# Designing a minibinder against an archaeal HhH-GPD domain-containing protein

The target is an HhH-GPD domain-containing protein from Archaea.

Target sequence: MVEKYNGDLNKILNLPYDEAKGKLTTIKGIGPKTADVLLMAIKGEQVLPIDVHIFRIMRRLGIANEKDNYETLRAKLESEIPPAQRTKTHLILIEFGRQICREQNPKCEECPIKGYCKVRRDDMQTLSTFTSSHRL

Starting binder sequence: EEEEEAFRLFRKIVKALQDDGGVSDSALRRLIPALPKAQRLIELLASDDDDNTDEIQEAIAEFIDLF

Predicted structure:
Amino acid sequence: MVEKYNGDLNKILNLPYDEAKGKLTTIKGIGPKTADVLLMAIKGEQVLPIDVHIFRIMRRLGIANEKDNYETLRAKLESEIPPAQRTKTHLILIEFGRQICREQNPKCEECPIKGYCKVRRDDMQTLSTFTSSHRL
Amino acid sequence: EEEEEAFRLFRKIVKALQDDGGVSDSALRRLIPALPKAQRLIELLASDDDDNTDEIQEAIAEFIDLF
Repeated sequence: MVEKYNGDLNKILNLPYDEAKGKLTTIKGIGPKTADVLLMAIKGEQVLPIDVHIFRIMRRLGIANEKDNYETLRAKLESEIPPAQRTKTHLILIEFGRQICREQNPKCEECPIKGYCKVRRDDMQTLSTFTSSHRL
Repeated sequence: EEEEEAFRLFRKIVKALQDDGGVSDSALRRLIPALPKAQRLIELLASDDDDNTDEIQEAIAEFIDLF
């Protein structure tokens, strides 16, 4: 697939954002995040790509819900972040997810935003309910 | 109304993370290896070599891994 589009990848990247992304995502192995990162990095498109870390963080904070997919969450976050700050915000969020808000054993004690975290409250409510109904 | 509160929190959350020097500094350091990987990808995309598809796919994968 990519071999077929080698010269066409340069042509695709020079298209307007929506058209370029639509064509890139038809290529096997290129999902919407990959397309957005390529357009951001090669063409300077001011997008905020969403990876698995950002999805996890946004779900834990209550910003993303079960109806959100890649595109709806990206649009949500971009509506709040000025275009010139989107790349930096992306990098900060993925680093936060890698170092602190990890998938396994998140470092909630060191979390600089723990006061904003909706999932921590939900987890505490669930644990409290479970503990109350559980006899040891 | 809850969506508006979530958007308000998001801006505050981003600001708090930016003010955390550890996370902010580490995020900026990820850009250091991104430049040579982007340069390699751009060079491969500009090449006339029709046989470089595997190299392009590898370069994409390495670059995307930083993001």

Every structure here is computed, and every statement about binding is inferred from those models rather than measured.

## 1. What do A46L and L66W do to the starting binder?

The pair is predicted to weaken binding. Binder A46, in helix 2, only grazes target N10, and L66, in helix 3, only grazes target L91 and I94. With both enlarged, the variant has no reliable pose. The extra bulk may not fit, but neither mutation can be singled out. The starting design remains the parent sequence, the best so far and the basis for the next variant.

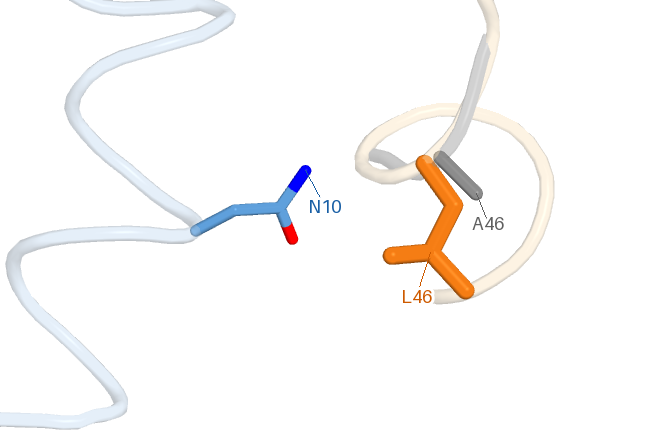
A46L near target N10, with the variant laid onto the earlier design's pose; the old side chain is gray, the new one orange and target residues blue. Here and below, any dashes link polar atoms that lie close in one sampled model; some don't hold up in repeat predictions, and the text doesn't count them.

## 2. How does the binder respond to I56V and F67H?

The calculation disfavors this variant. Binder I56 lightly brushes target N6 and L9, whereas the terminal F67 packs against target V37, M40, H90 and L91 and makes backbone hydrogen bonds with K33 and H90. The variant cannot be placed with confidence. Polar histidine may suit that largely hydrophobic patch poorly, though I56V could also contribute. Neither is kept.

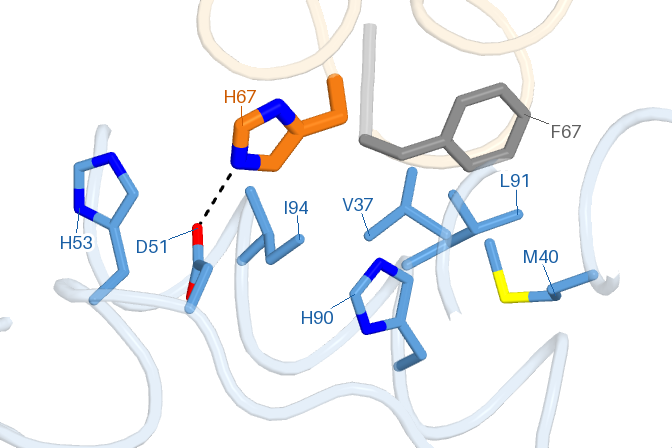
F67H among target V37, M40, H90, L91 and I94.

## 3. Does E1L, at the binder's N-terminus, matter?

E1L is a predicted gain. The glutamate has no stable target contact, and the leucine just reaches target G62. Elsewhere, binder L9 gains packing on target I63 and binder I56 on target N6, while binder R11 loses packing on target E80. Leucine's own contact explains little, so the benefit may come from a subtle shift in seating. This variant becomes the parent sequence.

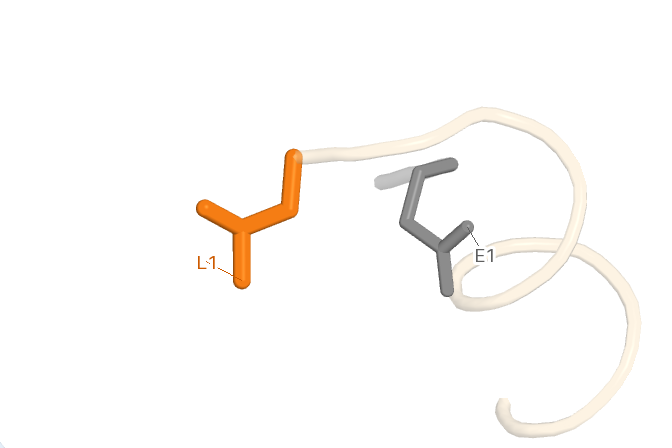
E1L, with the old binder laid onto the new pose and no target residue close enough to draw.

## 4. What happens with L41W and A46L in helix 2?

The result is a large predicted loss. In the parent sequence, binder L41 skims target L38 and I42, and A46 skims target N10. No dependable pose emerges after the change. As in the first variant, A46L comes with a new tryptophan, so crowding is plausible but its source is unresolved. Both mutations are dropped.

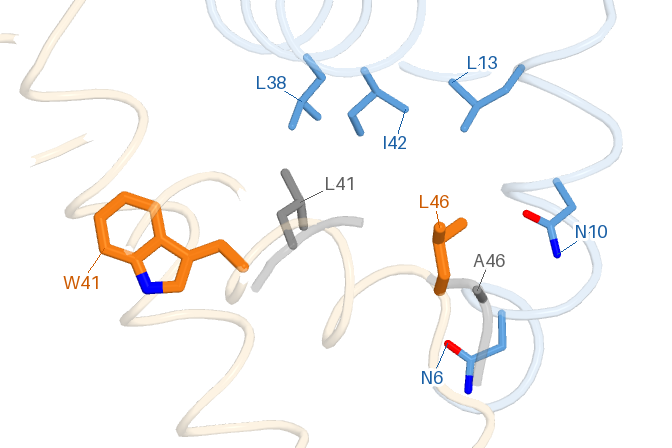
L41W and A46L with target N6, N10, L13, L38 and I42.

## 5. What follows from L17M in helix 1?

L17M is predicted to weaken binding sharply. Binder L17 sits against the hydrophobic target residues I92, F96 and I113, and with methionine the complex is no longer modelled confidently. Methionine is also hydrophobic, but longer, unbranched and more flexible, which suggests that this site reads shape as well as greasiness. Leucine stays.

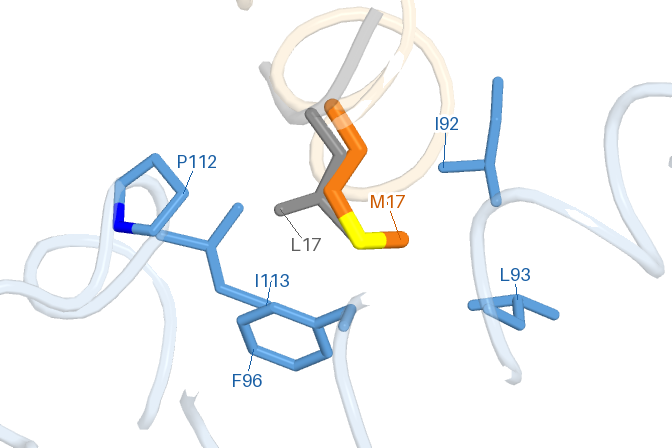
L17M with target I92, L93, F96, P112 and I113.

## 6. What does L9R change along helix 1?

This mutation is predicted to be deleterious. Binder L9 packs on target I63 and Y116, while arginine retains only Y116. Binder R11 regains packing on target E80 and binder S26 hydrogen-bonds to target Q99, apparently without making up the difference. The lost hydrophobic contact may contribute, and the parent sequence is unchanged.

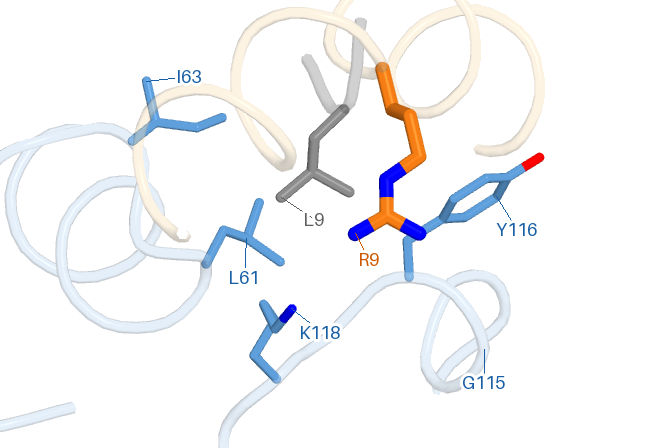
L9R near target L61, I63, G115, Y116 and K118.

## 7. How do R11I and S26Y fare together?

They are strongly disfavored by the calculation. Binder R11 forms a salt bridge with target E80, and binder S26 packs against and hydrogen-bonds to target E95. Isoleucine cannot pair with a carboxylate, and tyrosine needs far more room than serine. Either could explain why no convincing pose is found, and neither is carried forward.

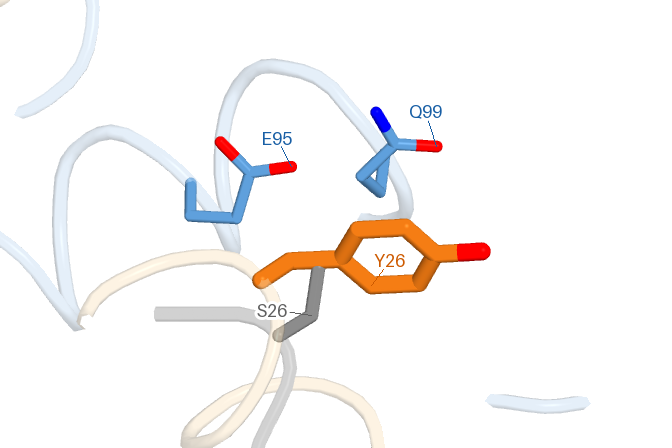
S26Y beside target E95 and Q99.

## 8. What is the effect of D51A in the binder's loop?

D51A is a predicted loss. Neither aspartate nor alanine holds a steady contact with the target. Binder F67 loses packing on target H90, while binder R11 gains packing on target E80 and binder S26 a hydrogen bond to target Q99. These contacts do not explain the outcome, though aspartate might help shape the loop before helix 3. It is retained.

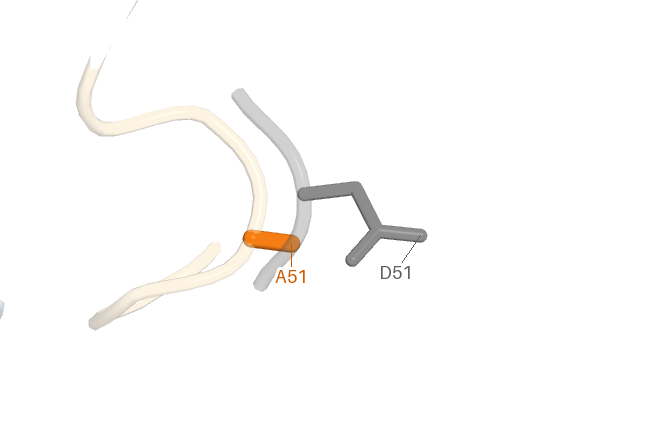
D51A, with no target residue close enough to draw.

## 9. Where do E2S and V23L take the design?

The calculation favors the pair. Binder position 2 makes no lasting target contact with either residue. In helix 2, V23 packs on target F96, and the longer leucine reaches target E95 as well. Binder D49 loses its backbone hydrogen bond to target N6, and binder F67 its packing on target H90. Better filling near F96 is a plausible cause, although V23L is not tested alone. Both mutations enter the parent sequence.

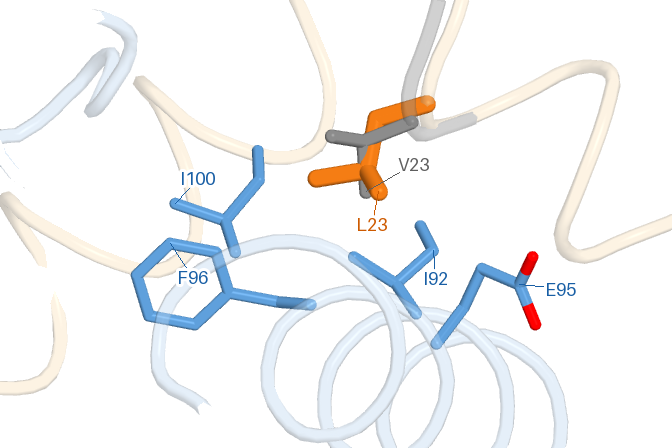
V23L with target I92, E95, F96 and I100.

## 10. What comes of combining F7R and L9R?

The combination is predicted to be neutral. Binder R7 keeps phenylalanine's packing on target K76 and E80, adding a salt bridge to E80 and hydrogen bonds to S79 and the K76 backbone. Binder R9 this time preserves packing on target I63 and Y116 and hydrogen-bonds to the backbones of L61 and Y116. Binder E3 also pairs with target K76.

Why do the added bonds bring no predicted gain? Polar groups must shed water to form them, which may cancel the benefit, or one mutation may offset the other. The parent sequence stands.

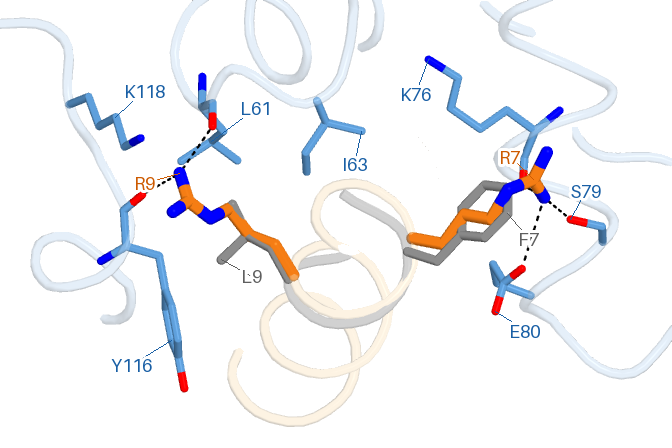
L9R and F7R with target L61, I63, K76, S79, E80, Y116 and K118.

## 11. What do L17I and L31D do?

Binding is predicted to weaken greatly. Binder L17 rests on target F96 and I113, and binder L31 on target L91; the variant yields no trustworthy pose. Isoleucine moves the side chain's branch point, and aspartate puts a charge where a hydrophobic contact was. The result fits the shape sensitivity suggested by L17M, but L31D alone might account for it. Both leucines remain.

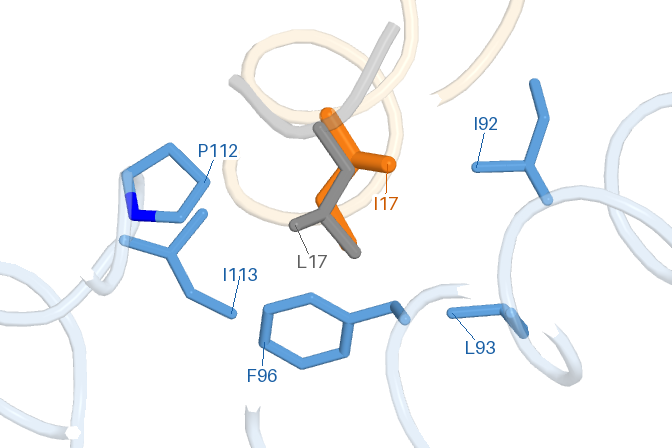
L17I with target I92, L93, F96, P112 and I113.

## 12. How does the interface respond to F10V and F63L?

This variant is predicted to strengthen binding. Binder V10 keeps contact with target I63, L77, E80 and I81, but gives up phenylalanine's reach to M58 and L93. Binder L63 packs on target A41, as F63 did.

Around them, binder I13 gains packing on target M58, binder R11 packs on target E80, and binder Q18 hydrogen-bonds to target Q85. Helix 2 gives up some contacts with target E95 and R98. A smaller residue at position 10 may let helix 1 settle better, though the two mutations cannot be separated here. Both join the parent sequence.

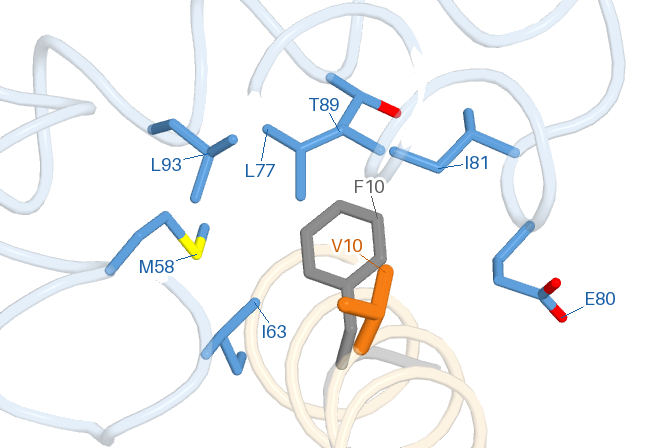
F10V with target M58, I63, L77, E80, I81, T89 and L93.

## 13. What happens when F7A accompanies F67H?

The calculation strongly disfavors them. Binder A7 still packs on target E80 but no longer on K76. Binder H67 loses the phenylalanine's packing and backbone hydrogen bonds, and only brushes target H53. Binder helix 2 shifts too, with R30 trading target L91 for R98. Weaker anchoring at both ends of the binder is a likely explanation, and the variant is set aside.

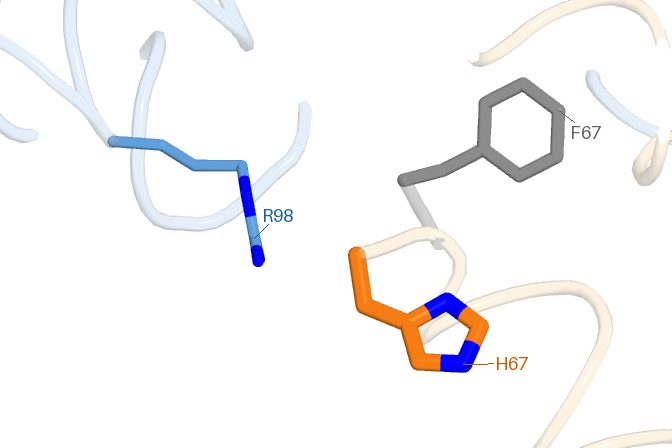
F67H and target R98, with the old binder laid onto the new pose.

## 14. And when D54P accompanies F67H?

A large loss is predicted. Binder position 54 has no steady target contact before or after, but proline lacks a backbone NH and could disturb helix 3. Binder H67 packs on target V37 and hydrogen-bonds to H90, yet loses M40, L91 and the backbone bond to K33. Binder T53 also leaves target Y5. Either mutation may be responsible, and neither is kept.

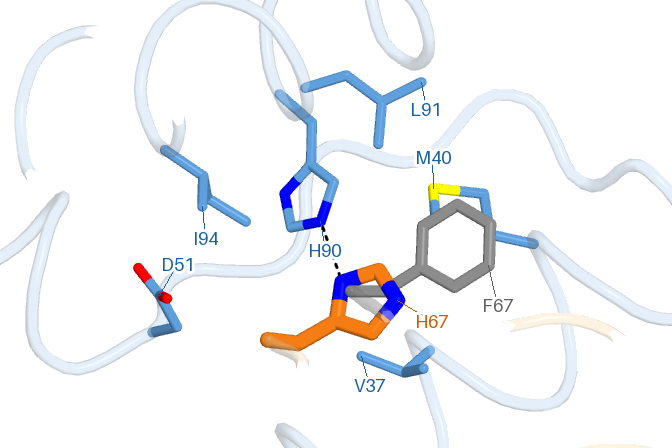
F67H among target V37, M40, D51, H90, L91 and I94.

## 15. What does V10L do on its own?

V10L is predicted to be deleterious. Binder L10 reaches target M58, as the original phenylalanine did, but loses I81. Binder I13 meanwhile loses target M58, binder V14 loses target I81, and binder R11 no longer packs on target E80. A longer side chain here appears to win contact at its neighbors' expense, so valine stays.

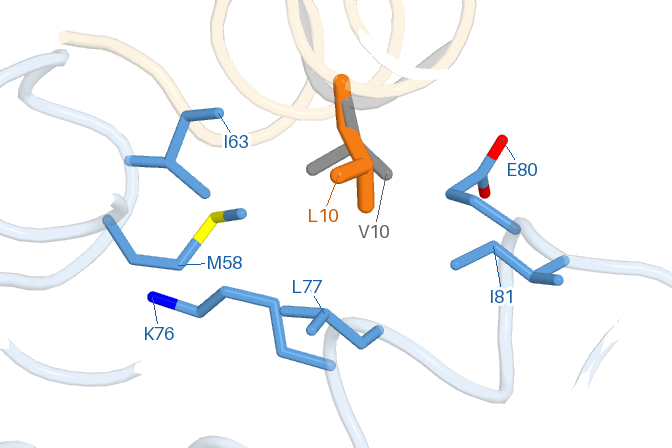
V10L with target M58, I63, K76, L77, E80 and I81.

## 16. How does V10L behave alongside F67H?

The pair is predicted to weaken binding. Binder L10 again trades target I81 for M58. Binder H67 retains target V37, M40, H90 and the backbone bond to K33, but misses L91. Since V10L alone is already a predicted loss, histidine's share is unclear. Its fuller packing here may help explain why the predicted loss is milder than with F7A or D54P. The parent sequence is retained.

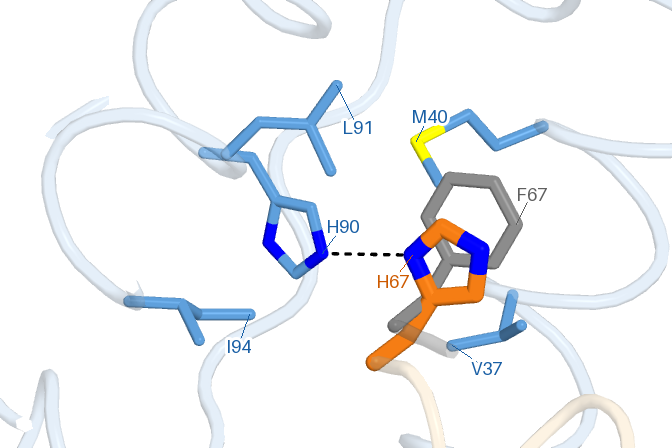
F67H with target V37, M40, H90, L91 and I94.

## 17. What results from L9R with Q18R?

This is a large predicted loss. Binder R9 loses target I63 and scarcely meets Y116. Binder R18 keeps glutamine's packing on target I92 and hydrogen bond to Q85, but not its bond to T89. Binder L1 also leaves target G62, and binder I13 leaves target M58. Across the L9R variants, predicted losses coincide with losing I63, though Q18R may add to this one. Neither mutation is adopted.

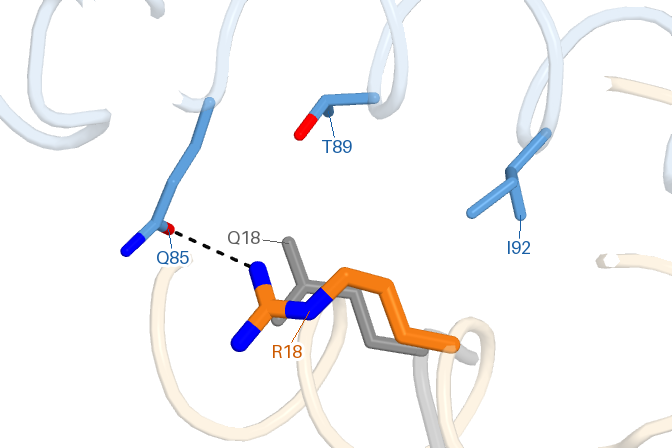
Q18R with target Q85, T89 and I92.

## What does this target want from a binder?

The best design is variant 12, carrying E1L, E2S, F10V, V23L and F63L. Its interface is modelled with confidence, and the calculation favors it over the start by a wide margin.

Final binder sequence: LSEEEAFRLVRKIVKALQDDGGLSDSALRRLIPALPKAQRLIELLASDDDDNTDEIQEAIAELIDLF

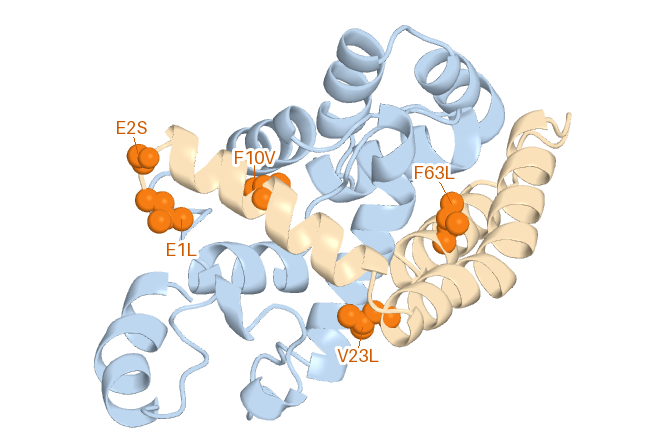
The whole final complex, with the target pale blue, the binder pale orange and side chains that differ from the start as orange spheres.

The predictions favor hydrophobic side chains of well-matched size. In binder helix 1, that means L9 against target I63 and Y116, a compact V10 against target I63, L77 and I81, I13 against target M58, and L17 against target F96 and I113. Leucine is also favored at binder position 1, for less obvious reasons.

Other preferences rest on paired mutations and are less certain. The favored models place binder L23 on target F96, binder L31 on target L91, binder L63 on target A41, and binder F67 on target V37, M40 and L91. Binder position 7 seems to suit a large side chain against target K76 and E80. Polar contacts complete the interface: binder R11 and R30 form salt bridges with target E80 and E95, and binder Q18 hydrogen-bonds to target Q85 and T89.

The predictions argue against methionine at binder position 17, leucine in place of V10, arginine alone at 9, and alanine at 51. More tentatively, they discourage histidine at 67, charge at 31, proline at 54, and added bulk at 26, 41, 46 or 66.